# Mutations in a nanobody designed against the BRCT domain of chicken DNA nucleotidylexotransferase

The target is the BRCT domain of DNA nucleotidylexotransferase from Gallus gallus.

Target sequence: GYEIKFNKLVIFIMQRKMGMTRRTFLMELARSKGFRVESELSDSVTHIVAENNSYPEVLDWLKGQAVGDSSRFEILDISWLTACMEMGRPVDLEKKYH

Starting nanobody, numbered sequentially along the chain: EVQLLESGGGEVQPGGSLRLSCAASGFIFSDAVMSWYRQAPGKQREWVSTIINTGITFYAESVKGRFTISRDNAKNTLYLQMSSLRAEDTAVYYCAKPRHLGSDIENPDGYYWGQGTLVTVKP

Structure prediction before any mutation:
């Protein structure tokens, strides 16, 4: 397994509108860069990353999951994750990633 | 400048084997995600296989168990070992490198491409 460098960020990649192979690829690539990526949504998750989903679509999807208050998540576009991987470190949360 | 040069294509009988190579330059090869794509006559270019920097591999369902992607970081070379070849594997095979980590396989603007090498599996 990969060494986790950024333990306080717990990333979940939303599978809606994303194929299983692409999701697994992104998870493995992010893990190779030291990020903690969970395969399932859990109480530990801090960041939800989505591709081709608007913010309302992510919120609607979350209502169908057995999770509590969705306001506890940072909800971000895949572009945030790709920026993090390119930099090799977490990048600041900016409006363009929401 | 990213440069990718494929070789090893040719004609082969059904059930045969070929090994494709891609010589790469212009980037740090050992850090890169590398892929093979193919394009059959009259069809869209399709993804075949990807290997990430750590050596983890991914395959299209149509080639799983028959094709093996590998890399030699000392030689800056990507390989595709093809076995149990079928007529439907006939295509121009392309070496590809994403412009950005995480580039979508369905967006051709997201990749650097080689010139391709033709593989013909005889009927």
């Amino acid at each position: 397994g990969y060494e986790i460098k950024f333990n306080k960020l717990v990333i979940f990649i939303m599978q809606r509108k994303m194929g299983m192979t692409r999701r697994t690829f992104l998870m493995e690539l992010a893990r190779s860069k030291g990020f903690r990526v969970e395969s399932e949504l859990s109480d530990s998750v801090t960041h939800i990353v989505a591709e081709n989903n608007s913010y309302p679509e992510v919120l609607d999807w979350l209502k169908g999951q057995a999770v509590g208050d969705s306001s506890r998540f940072e909800i971000l576009d895949i572009s945030w994750l790709t920026a993090c991987m390119e930099m090799g470190r977490p990048v600041d949360l900016e409006k363009k990633y929401h | 400048e990213v440069q990718l040069l494929e070789s090893g294509g040719g004609e082969v009988q059904p059930g045969g084997s070929l090994r494709l190579s891609c010589a790469a330059s212009g980037f740090i090869f050992s850090d890169a995600v590398m892929s093979w794509y193919r394009q059959a006559p009259g069809k869209q270019r399709e993804w075949v296989s990807t290997i990430i920097n750590t050596g983890i591999t991914f395959y299209a369902e149509s080639v799983k168990g028959r094709f093996t992607i590998s890399r030699d970081n000392a030689k800056n070379t990507l390989y595709l070992q093809m076995s149990s070849l079928r007529a439907e594997d006939t295509a121009v095979y392309y070496c590809a490198k994403p412009r950005h980590l995480g580039s979508d396989i369905e967006n051709p603007d997201g990749y650097y491409w080689g010139q391709g090498t033709l593989v013909t599996v005889k009927p």

All structures and binding effects described here are computed predictions, with no experimental measurement behind them.

## Trial 1: Ile28Thr, His100Tyr, Leu101Pro and Ser103Gly

The reference, meaning the best design so far, is initially the starting nanobody. Its CDR3 residue Leu101 lies against target Leu29, Met85 and Glu86 and makes a backbone hydrogen bond to Glu86. Binder His100 and Ser103 graze target Glu86 and Arg22, respectively, while Ile28 in CDR1 has no stable contact.

With these four mutations, the predicted association seems to deteriorate, and none is kept. Pro101 still meets target Met85 and Glu86 but loses Leu29 and the hydrogen bond, consistent with proline's lack of an amide hydrogen. The other three positions gain no contacts, and the decline cannot be assigned to any one mutation.

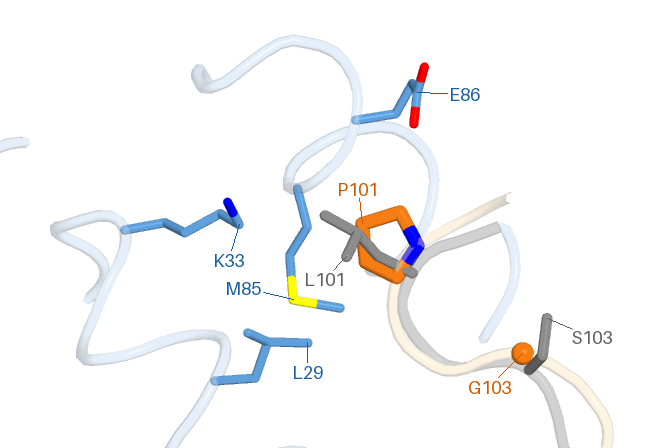
Leu101Pro and Ser103Gly, with old side chains in gray, new ones in orange, and target Leu29, Lys33, Met85 and Glu86 in blue. Each close-up shows one of several predicted models, with close polar atoms joined by dashes; the discussion ignores those that don't recur across predictions.

## Trial 2: Ile52Thr, Ile56Asp, Ser103Pro and Asp104Pro

In CDR2, Ile52 rests against target Phe25 and Glu28, and Ile56 against Glu28. Binder Ser103 and Asp104 only brush target Arg22.

As long as this set is included, the binder is expected to fall far short of the reference, which stands. No reliable complex emerges, so the new contacts are unknown. Aspartate may repel target Glu28, although the smaller threonine or the two stiff prolines could also be responsible.

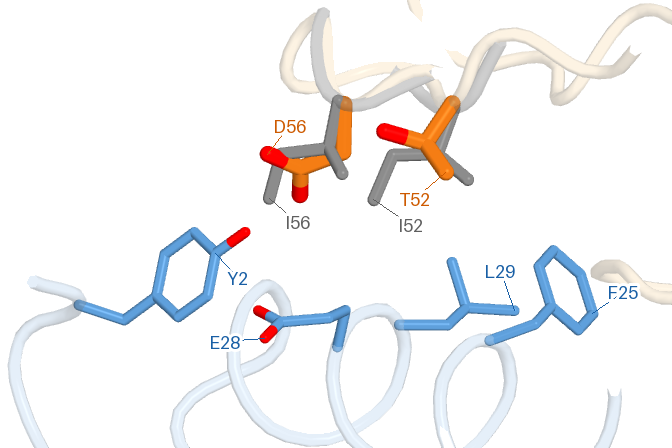
Ile52Thr and Ile56Asp overlaid on the reference pose, with target Tyr2, Phe25, Glu28 and Leu29.

## Trial 3: Val33Leu, Ile52Tyr, Leu101Ile and Asp104Gln

Val33 in CDR1 contacts target Phe25 and Leu29, sharing the phenylalanine with binder Ile52. Binder Leu101 spans target Leu29, Met85 and Glu86, and Asp104 skims target Arg22.

On this prediction, the mutations would make binding much weaker, and they are discarded. The binder cannot be placed with confidence. Enlarging two side chains around target Phe25 may crowd the ring, but neither is tested separately here.

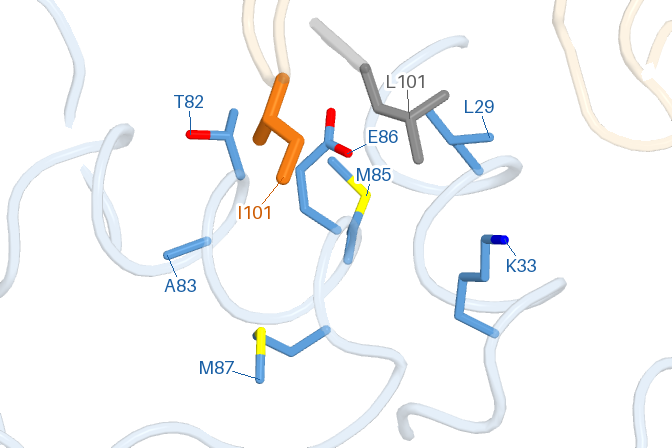
Leu101Ile overlaid on the reference pose, with target residues including Leu29, Thr82, Met85 and Glu86.

## Trial 4: Ile52Leu

Binder Ile52, which contacts target Phe25 and Glu28, is exchanged for its isomer.

The computed outcome for engagement of the target is a large loss, so isoleucine stays. The variant has no dependable bound structure. Leucine preserves size and hydrophobicity while moving the branch one carbon outward, which suggests that this site depends on precise shape.

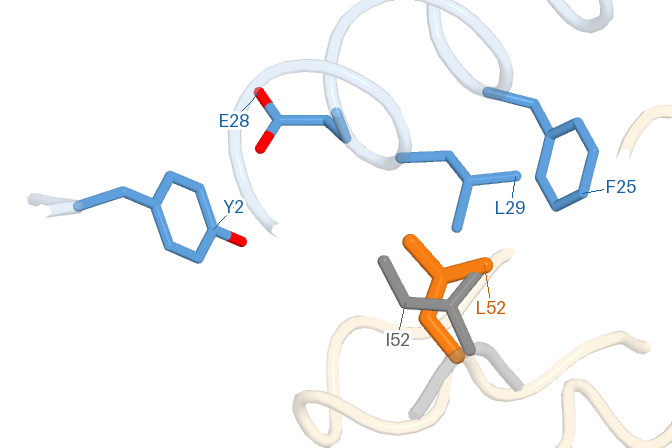
Ile52Leu beside target Tyr2, Phe25, Glu28 and Leu29.

## Trial 5: Asn53Phe, Phe58Met, Leu101Gly and Asp104Tyr

In CDR2, Phe58 lies against target Thr24 and Phe25, and Asn53 grazes target Leu29 and Ser32. In CDR3, Leu101 covers target Leu29, Met85 and Glu86, and Asp104 just reaches target Arg22.

This combination seems to hurt predicted binding severely and is dropped. Its placement on the target is uncertain. Removing both the Phe58 ring and the Leu101 side chain plausibly costs nonpolar packing, and the two added aromatics may not fit.

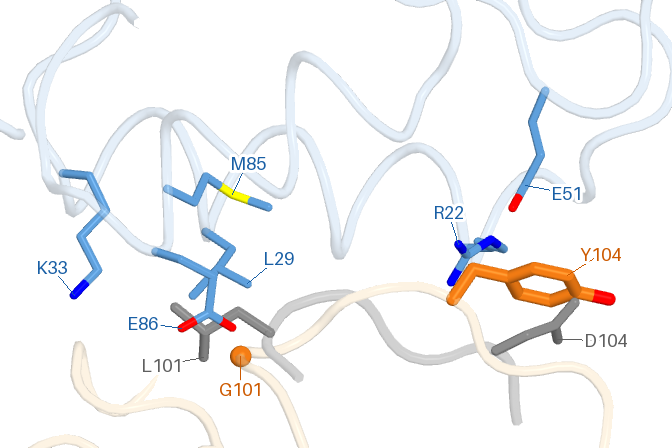
Leu101Gly and Asp104Tyr overlaid on the reference pose, with target residues including Arg22, Leu29, Met85 and Glu86.

## Trial 6: Val33Tyr, Thr54Tyr, Ile56Asp and Leu101Lys

Thr54 in CDR2 leans on target Tyr2 and hydrogen bonds to it, while Ile56 meets target Glu28. Binder Val33 and Leu101 together cover target Phe25, Leu29, Met85 and Glu86.

With these mutations, the modelled association seems to deteriorate sharply, leaving the reference unchanged. No trustworthy pose is found. Lysine could in principle pair with target Glu86, but two bulky tyrosines and an acid near target Glu28 may outweigh any such benefit.

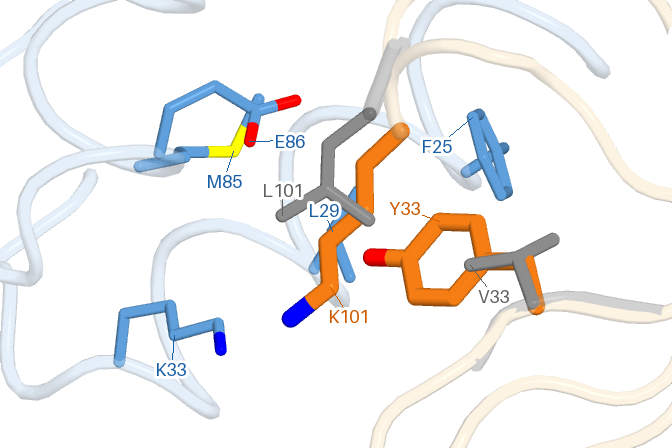
Leu101Lys and Val33Tyr overlaid on the reference pose, with target Phe25, Leu29, Lys33, Met85 and Glu86.

## Trial 7: Val33Arg, Ile52Asn, Thr54Tyr and Ile56Arg

The four original binder residues, all beta-branched, form a surface against target Tyr2, Phe25, Glu28 and Leu29.

A binder carrying these replacements is predicted to underperform the reference by a wide margin and is set aside. Its contacts cannot be established. Long charged chains and a polar amide probably suit the nonpolar surface around target Phe25 poorly, even with Glu28 nearby as a possible partner for arginine.

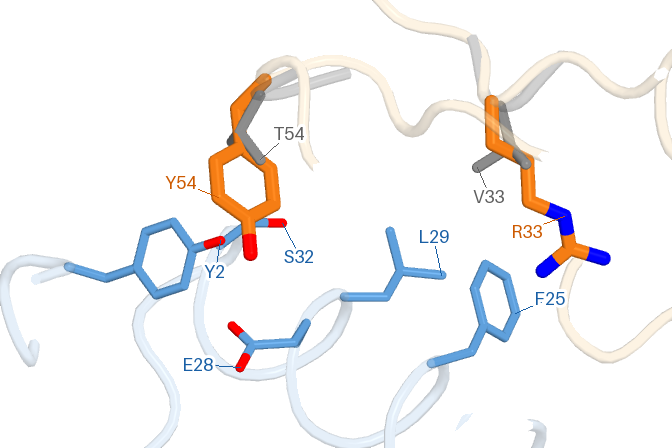
Thr54Tyr and Val33Arg overlaid on the reference pose, with target Tyr2, Phe25, Glu28, Leu29 and Ser32.

## Trial 8: Gly102Ala

Gly102 in CDR3 hydrogen bonds through its backbone to target Arg22.

On this prediction, adding a methyl group would leave binding about the same, and the reference keeps glycine. Ala102 preserves the hydrogen bond and adds a contact with target Thr82. The small gain in packing may be offset by the tighter limits that alanine places on the backbone.

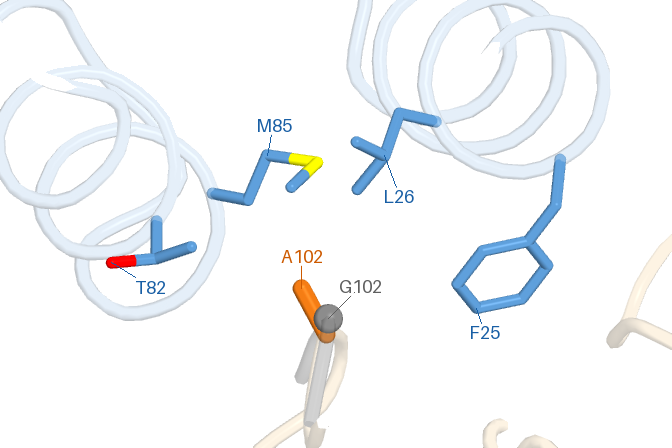
Gly102Ala beside target Phe25, Leu26, Thr82 and Met85.

## Trial 9: Val33Phe

Binder Val33, which sits against target Phe25 and Leu29, becomes a larger, aromatic residue.

The predicted result is a large loss of target engagement, and valine is retained. No bound arrangement is well supported. Because phenylalanine is also hydrophobic, excess bulk is the likeliest explanation.

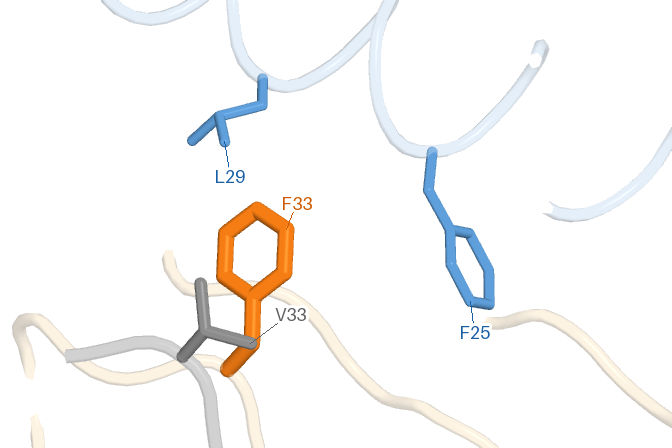
Val33Phe beside target Phe25 and Leu29.

## Trial 10: Thr54Leu, Phe58Arg, Leu101Ile and Gly102Arg

Binder Thr54, Leu101 and Gly102 hydrogen bond to target Tyr2, Glu86 and Arg22, respectively, the latter two through the binder backbone. Binder Phe58 covers target Thr24 and Phe25.

These mutations seem to do great harm to computed binding and are not adopted. Without a reliable complex, the cause remains open. Candidates include the lost threonine hydroxyl, the lost aromatic ring and a new positive charge near target Arg22.

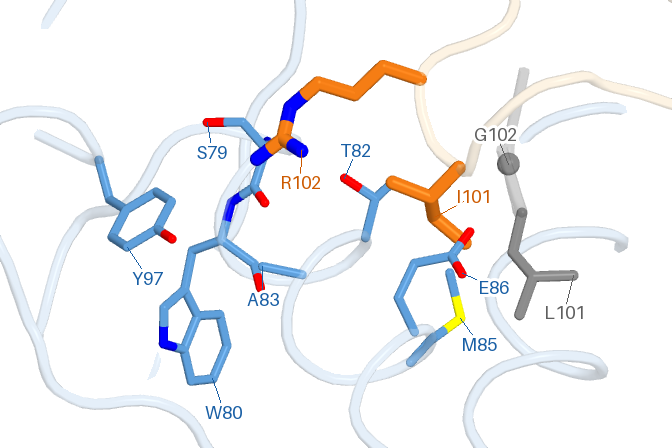
Leu101Ile and Gly102Arg overlaid on the reference pose, with target residues including Trp80, Thr82, Met85 and Glu86.

## Trial 11: Val33Ser, Thr54Val, Phe58Met and His100Arg

Binder Val33 and Phe58 both contact target Phe25. Binder Thr54 bonds to target Tyr2, and His100 lightly touches target Glu86.

With this set, the predicted association seems to deteriorate greatly, so the reference stands. The binding geometry is unresolved. Serine and methionine may loosen packing around target Phe25, and valine lacks the hydroxyl of threonine. Any effect of Arg100 cannot be separated from these changes.

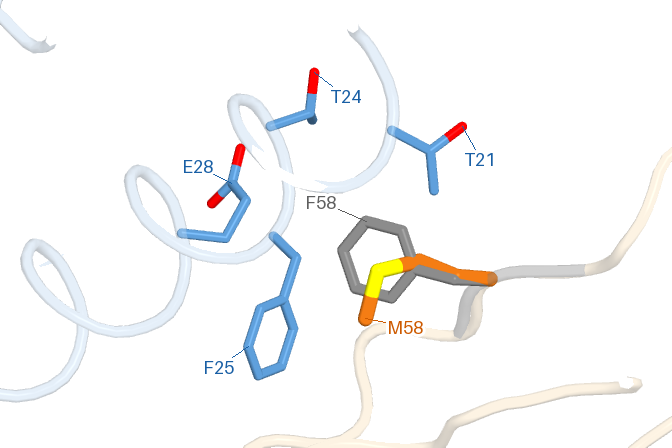
Phe58Met overlaid on the reference pose, with target Thr21, Thr24, Phe25 and Glu28.

## Trial 12: Ile52Leu, Thr54Gly, Gly102Tyr and Asp104Glu

Binder Ile52 meets target Phe25 and Glu28, and Thr54 engages target Tyr2. Target Arg22 bonds to the backbone of binder Gly102 and is brushed by Asp104.

As long as these mutations are present, the binder is expected to trail the reference badly, and they are rejected. No credible pose results. Ile52Leu caused a large predicted loss alone and could suffice here, so little can be inferred about the other three.

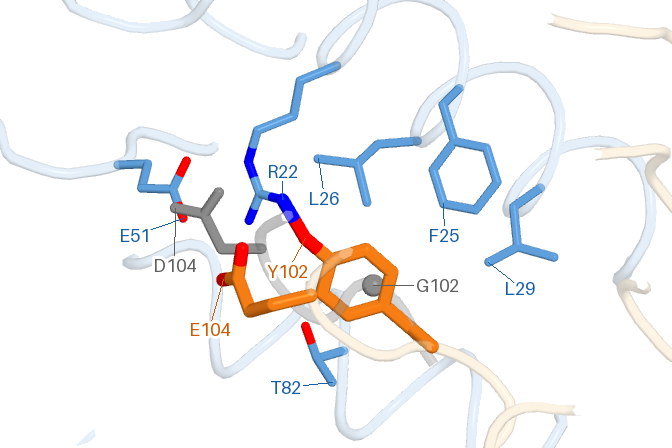
Gly102Tyr and Asp104Glu with target residues including Arg22, Phe25, Glu51 and Thr82.

## Trial 13: Thr54Leu

Binder Thr54, with its packing and hydrogen bond to target Tyr2, is now changed alone.

On this prediction, Thr54Leu would make binding far weaker, and threonine remains. The variant cannot be positioned reliably. Leucine is larger and has no hydroxyl, so either crowding or a missing hydrogen bond could explain the loss. The sets containing tyrosine, valine or glycine here are also compatible with a need for a small polar residue.

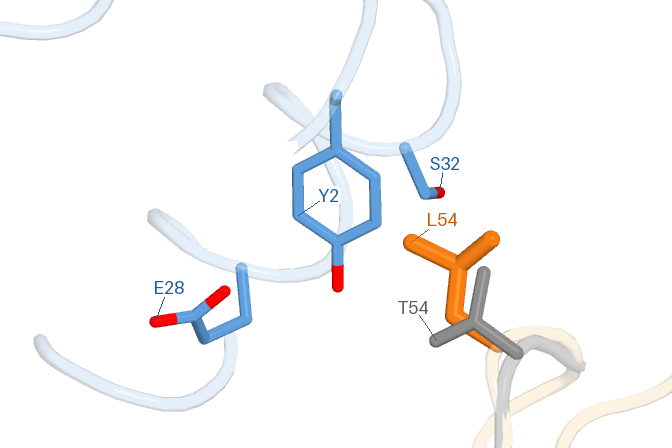
Thr54Leu overlaid on the reference pose, with target Tyr2, Glu28 and Ser32.

## Trial 14: Ile56Lys

Binder Ile56 rests against target Glu28, and lysine introduces a charge opposite to that of the glutamate.

The modelled outcome for engagement is a large loss, and the mutation is dropped. The complex is too uncertain to show whether a salt bridge forms. Aspartate and arginine here also appeared in poorly performing sets, suggesting that a compact, uncharged side chain matters more than charge complementarity.

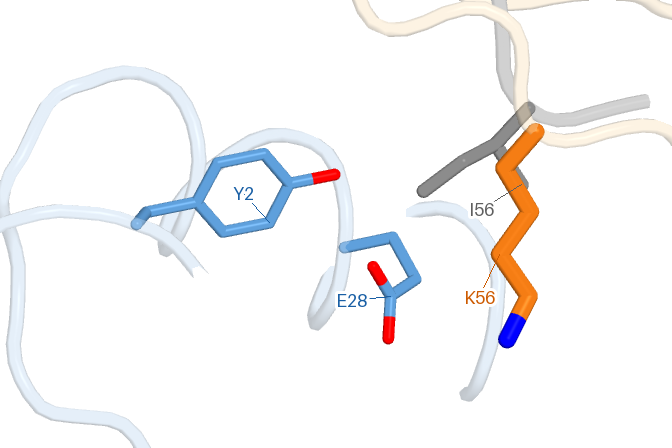
Ile56Lys beside target Tyr2 and Glu28.

## Trial 15: Phe58Ile

Binder Phe58 lays its ring against Thr24 and Phe25 on a target helix.

Phe58Ile seems to hurt predicted binding greatly, so phenylalanine is kept. No convincing bound structure is obtained. A shorter, branched hydrophobe probably cannot replace the reach and flat face of the ring, a reading that also fits the sets with methionine or arginine here.

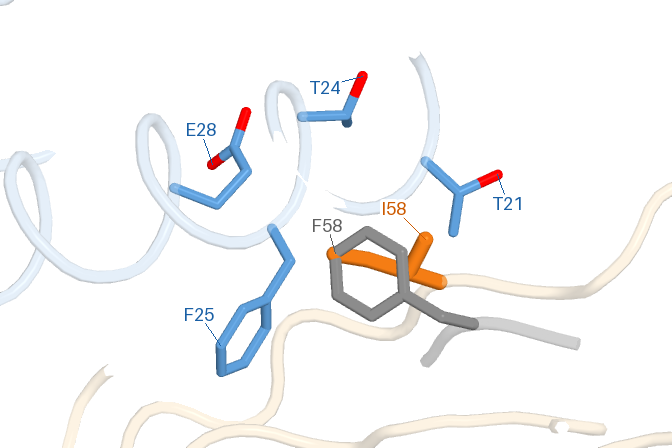
Phe58Ile beside target Thr21, Thr24, Phe25 and Glu28.

## Trial 16: Ile56Thr, Arg99Lys, His100Arg and Leu101Pro

Binder Ile56 contacts target Glu28. In CDR3, Arg99 has no persistent target contact, His100 grazes target Glu86, and Leu101 meets target Leu29, Met85 and Glu86.

With these four mutations, the predicted association seems to improve, and the variant becomes the reference. Arg100 forms a salt bridge with target Glu86 and lies against Thr82, while Thr56 hydrogen bonds to target Tyr2. Pro101 contacts target Met85 and Glu86, and Lys99 remains unengaged. Elsewhere, binder Thr50 gains a contact with target Phe25, and Ile52 with target Leu29.

Arginine offers more reach and a steadier positive charge than histidine, and threonine adds a hydroxyl while preserving the beta branch of isoleucine. Their polar bonds plausibly explain the gain, but no mutation is isolated. Arg100 and Pro101 each appeared earlier in a losing set, so the accompanying changes matter.

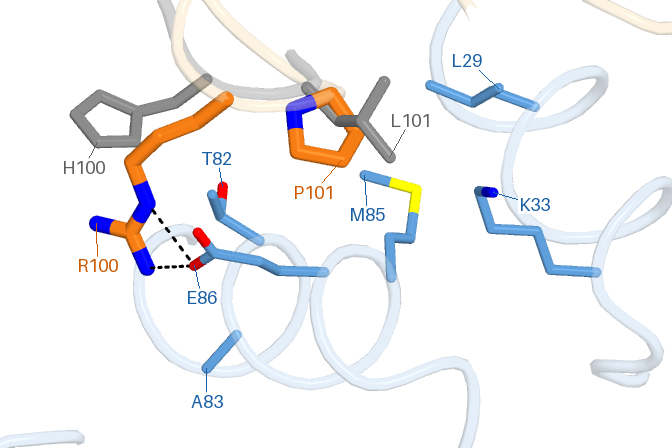
Leu101Pro and His100Arg with target residues including Leu29, Thr82, Met85 and Glu86.

## Trial 17: Asn53Ser, Phe58Leu, Arg100Gly and Pro101Ile

In the new reference, binder Asn53 hydrogen bonds to target Ser32, and Phe58 contacts target Thr24, Phe25 and Glu28. Binder Arg100 and Pro101 together engage target Thr82, Met85 and Glu86.

With all four replaced, the binder is predicted to fall far below the reference, which is retained. Its pose is indeterminate. Glycine cannot form the salt bridge, and leucine removes the ring that trial 15 suggests is important, so several losses may combine.

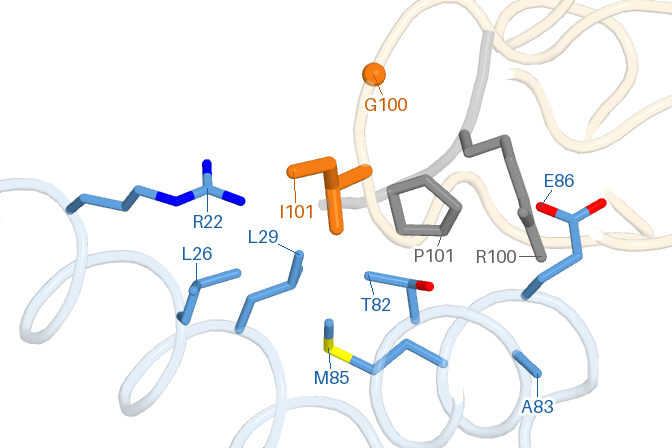
Pro101Ile and Arg100Gly with target residues including Arg22, Thr82, Met85 and Glu86.

## Trial 18: Gly102Ala

Binder Gly102 still makes its backbone hydrogen bond to target Arg22, but now follows a proline.

The computed outcome for target engagement is a loss, and glycine stays. Ala102 again contacts target Thr82, this time without the hydrogen bond. Binder Ile105 gains target Phe25, but binder Ile52, Arg100 and Pro101 lose their respective contacts with target Leu29, Thr82 and Met85. The same mutation was neutral in trial 8, so the proline-containing loop may be less able to absorb a methyl group without shifting.

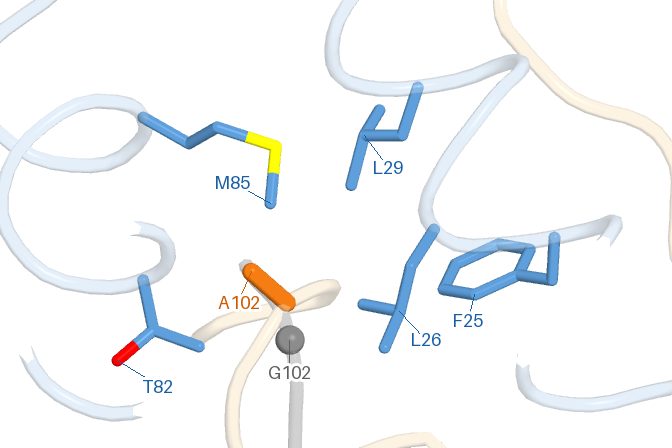
Gly102Ala beside target Phe25, Leu26, Leu29, Thr82 and Met85.

## Trial 19: Pro98Leu

Binder Pro98 lies near the start of CDR3 and makes no lasting contact with the target.

On this prediction, Pro98Leu would make binding stronger, and it is carried forward. Leu98 only grazes target Phe25, but binder Ile105 now settles against that ring. Binder Trp47, Thr50 and Ile52 lose their respective contacts with target Thr21, Phe25 and Leu29. The contacts alone do not explain the gain; releasing the proline's backbone constraint may let CDR3 sit more favorably.

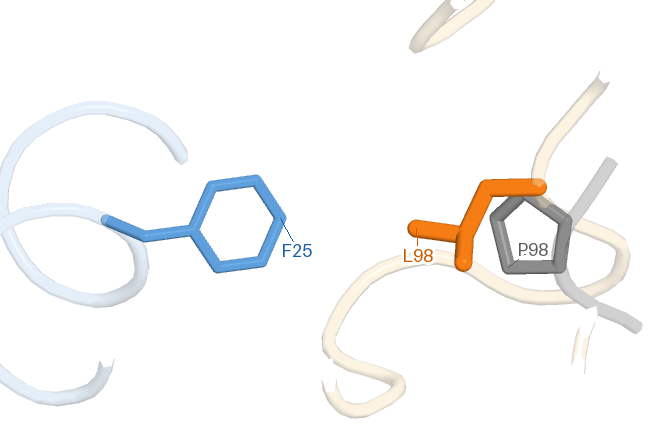
Pro98Leu beside target Phe25.

## The final design and the target's preferences

The best design overall carries Ile56Thr, Pro98Leu, Arg99Lys, His100Arg and Leu101Pro. It is predicted to bind far better than the starting nanobody, and its interface is modelled with confidence.

Final sequence: EVQLLESGGGEVQPGGSLRLSCAASGFIFSDAVMSWYRQAPGKQREWVSTIINTGTTFYAESVKGRFTISRDNAKNTLYLQMSSLRAEDTAVYYCAKLKRPGSDIENPDGYYWGQGTLVTVKP

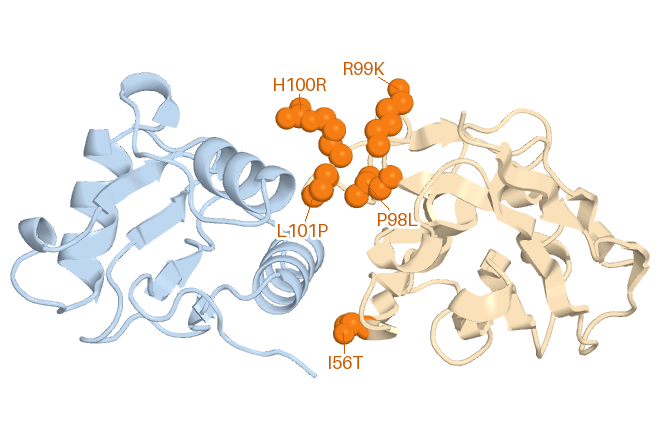
The final complex, with the target in pale blue, the binder in pale orange and side chains that differ from the start as orange spheres.

The predictions favor a closely fitted nonpolar surface around target Phe25, supplied by binder Val33, Ile52, Phe58 and Ile105. Single mutations point to a small hydrophobe at position 33, the particular shape of isoleucine at 52 and an aromatic ring at 58.

Polar bonds surround this core, linking binder Thr54 to target Tyr2, Asn53 to target Ser32, Arg100 to target Glu86 and the Gly102 backbone to target Arg22. Binder Asp104 also lies against Arg22, and Pro101 covers target Met85 and Glu86. The favored binder has a small hydroxyl-bearing residue at 54, a compact uncharged one at 56, leucine in place of proline at 98, and glycine at 102 when proline precedes it. A long cation at 100 and proline at 101 are supported only as part of a set.

The predictions argue against bulk at binder position 33, leucine at 52 or 54, charge at 56 and loss of the ring at 58. Even conservative exchanges in the CDR1 and CDR2 core can be very costly, whereas CDR3 appears to leave more room for change.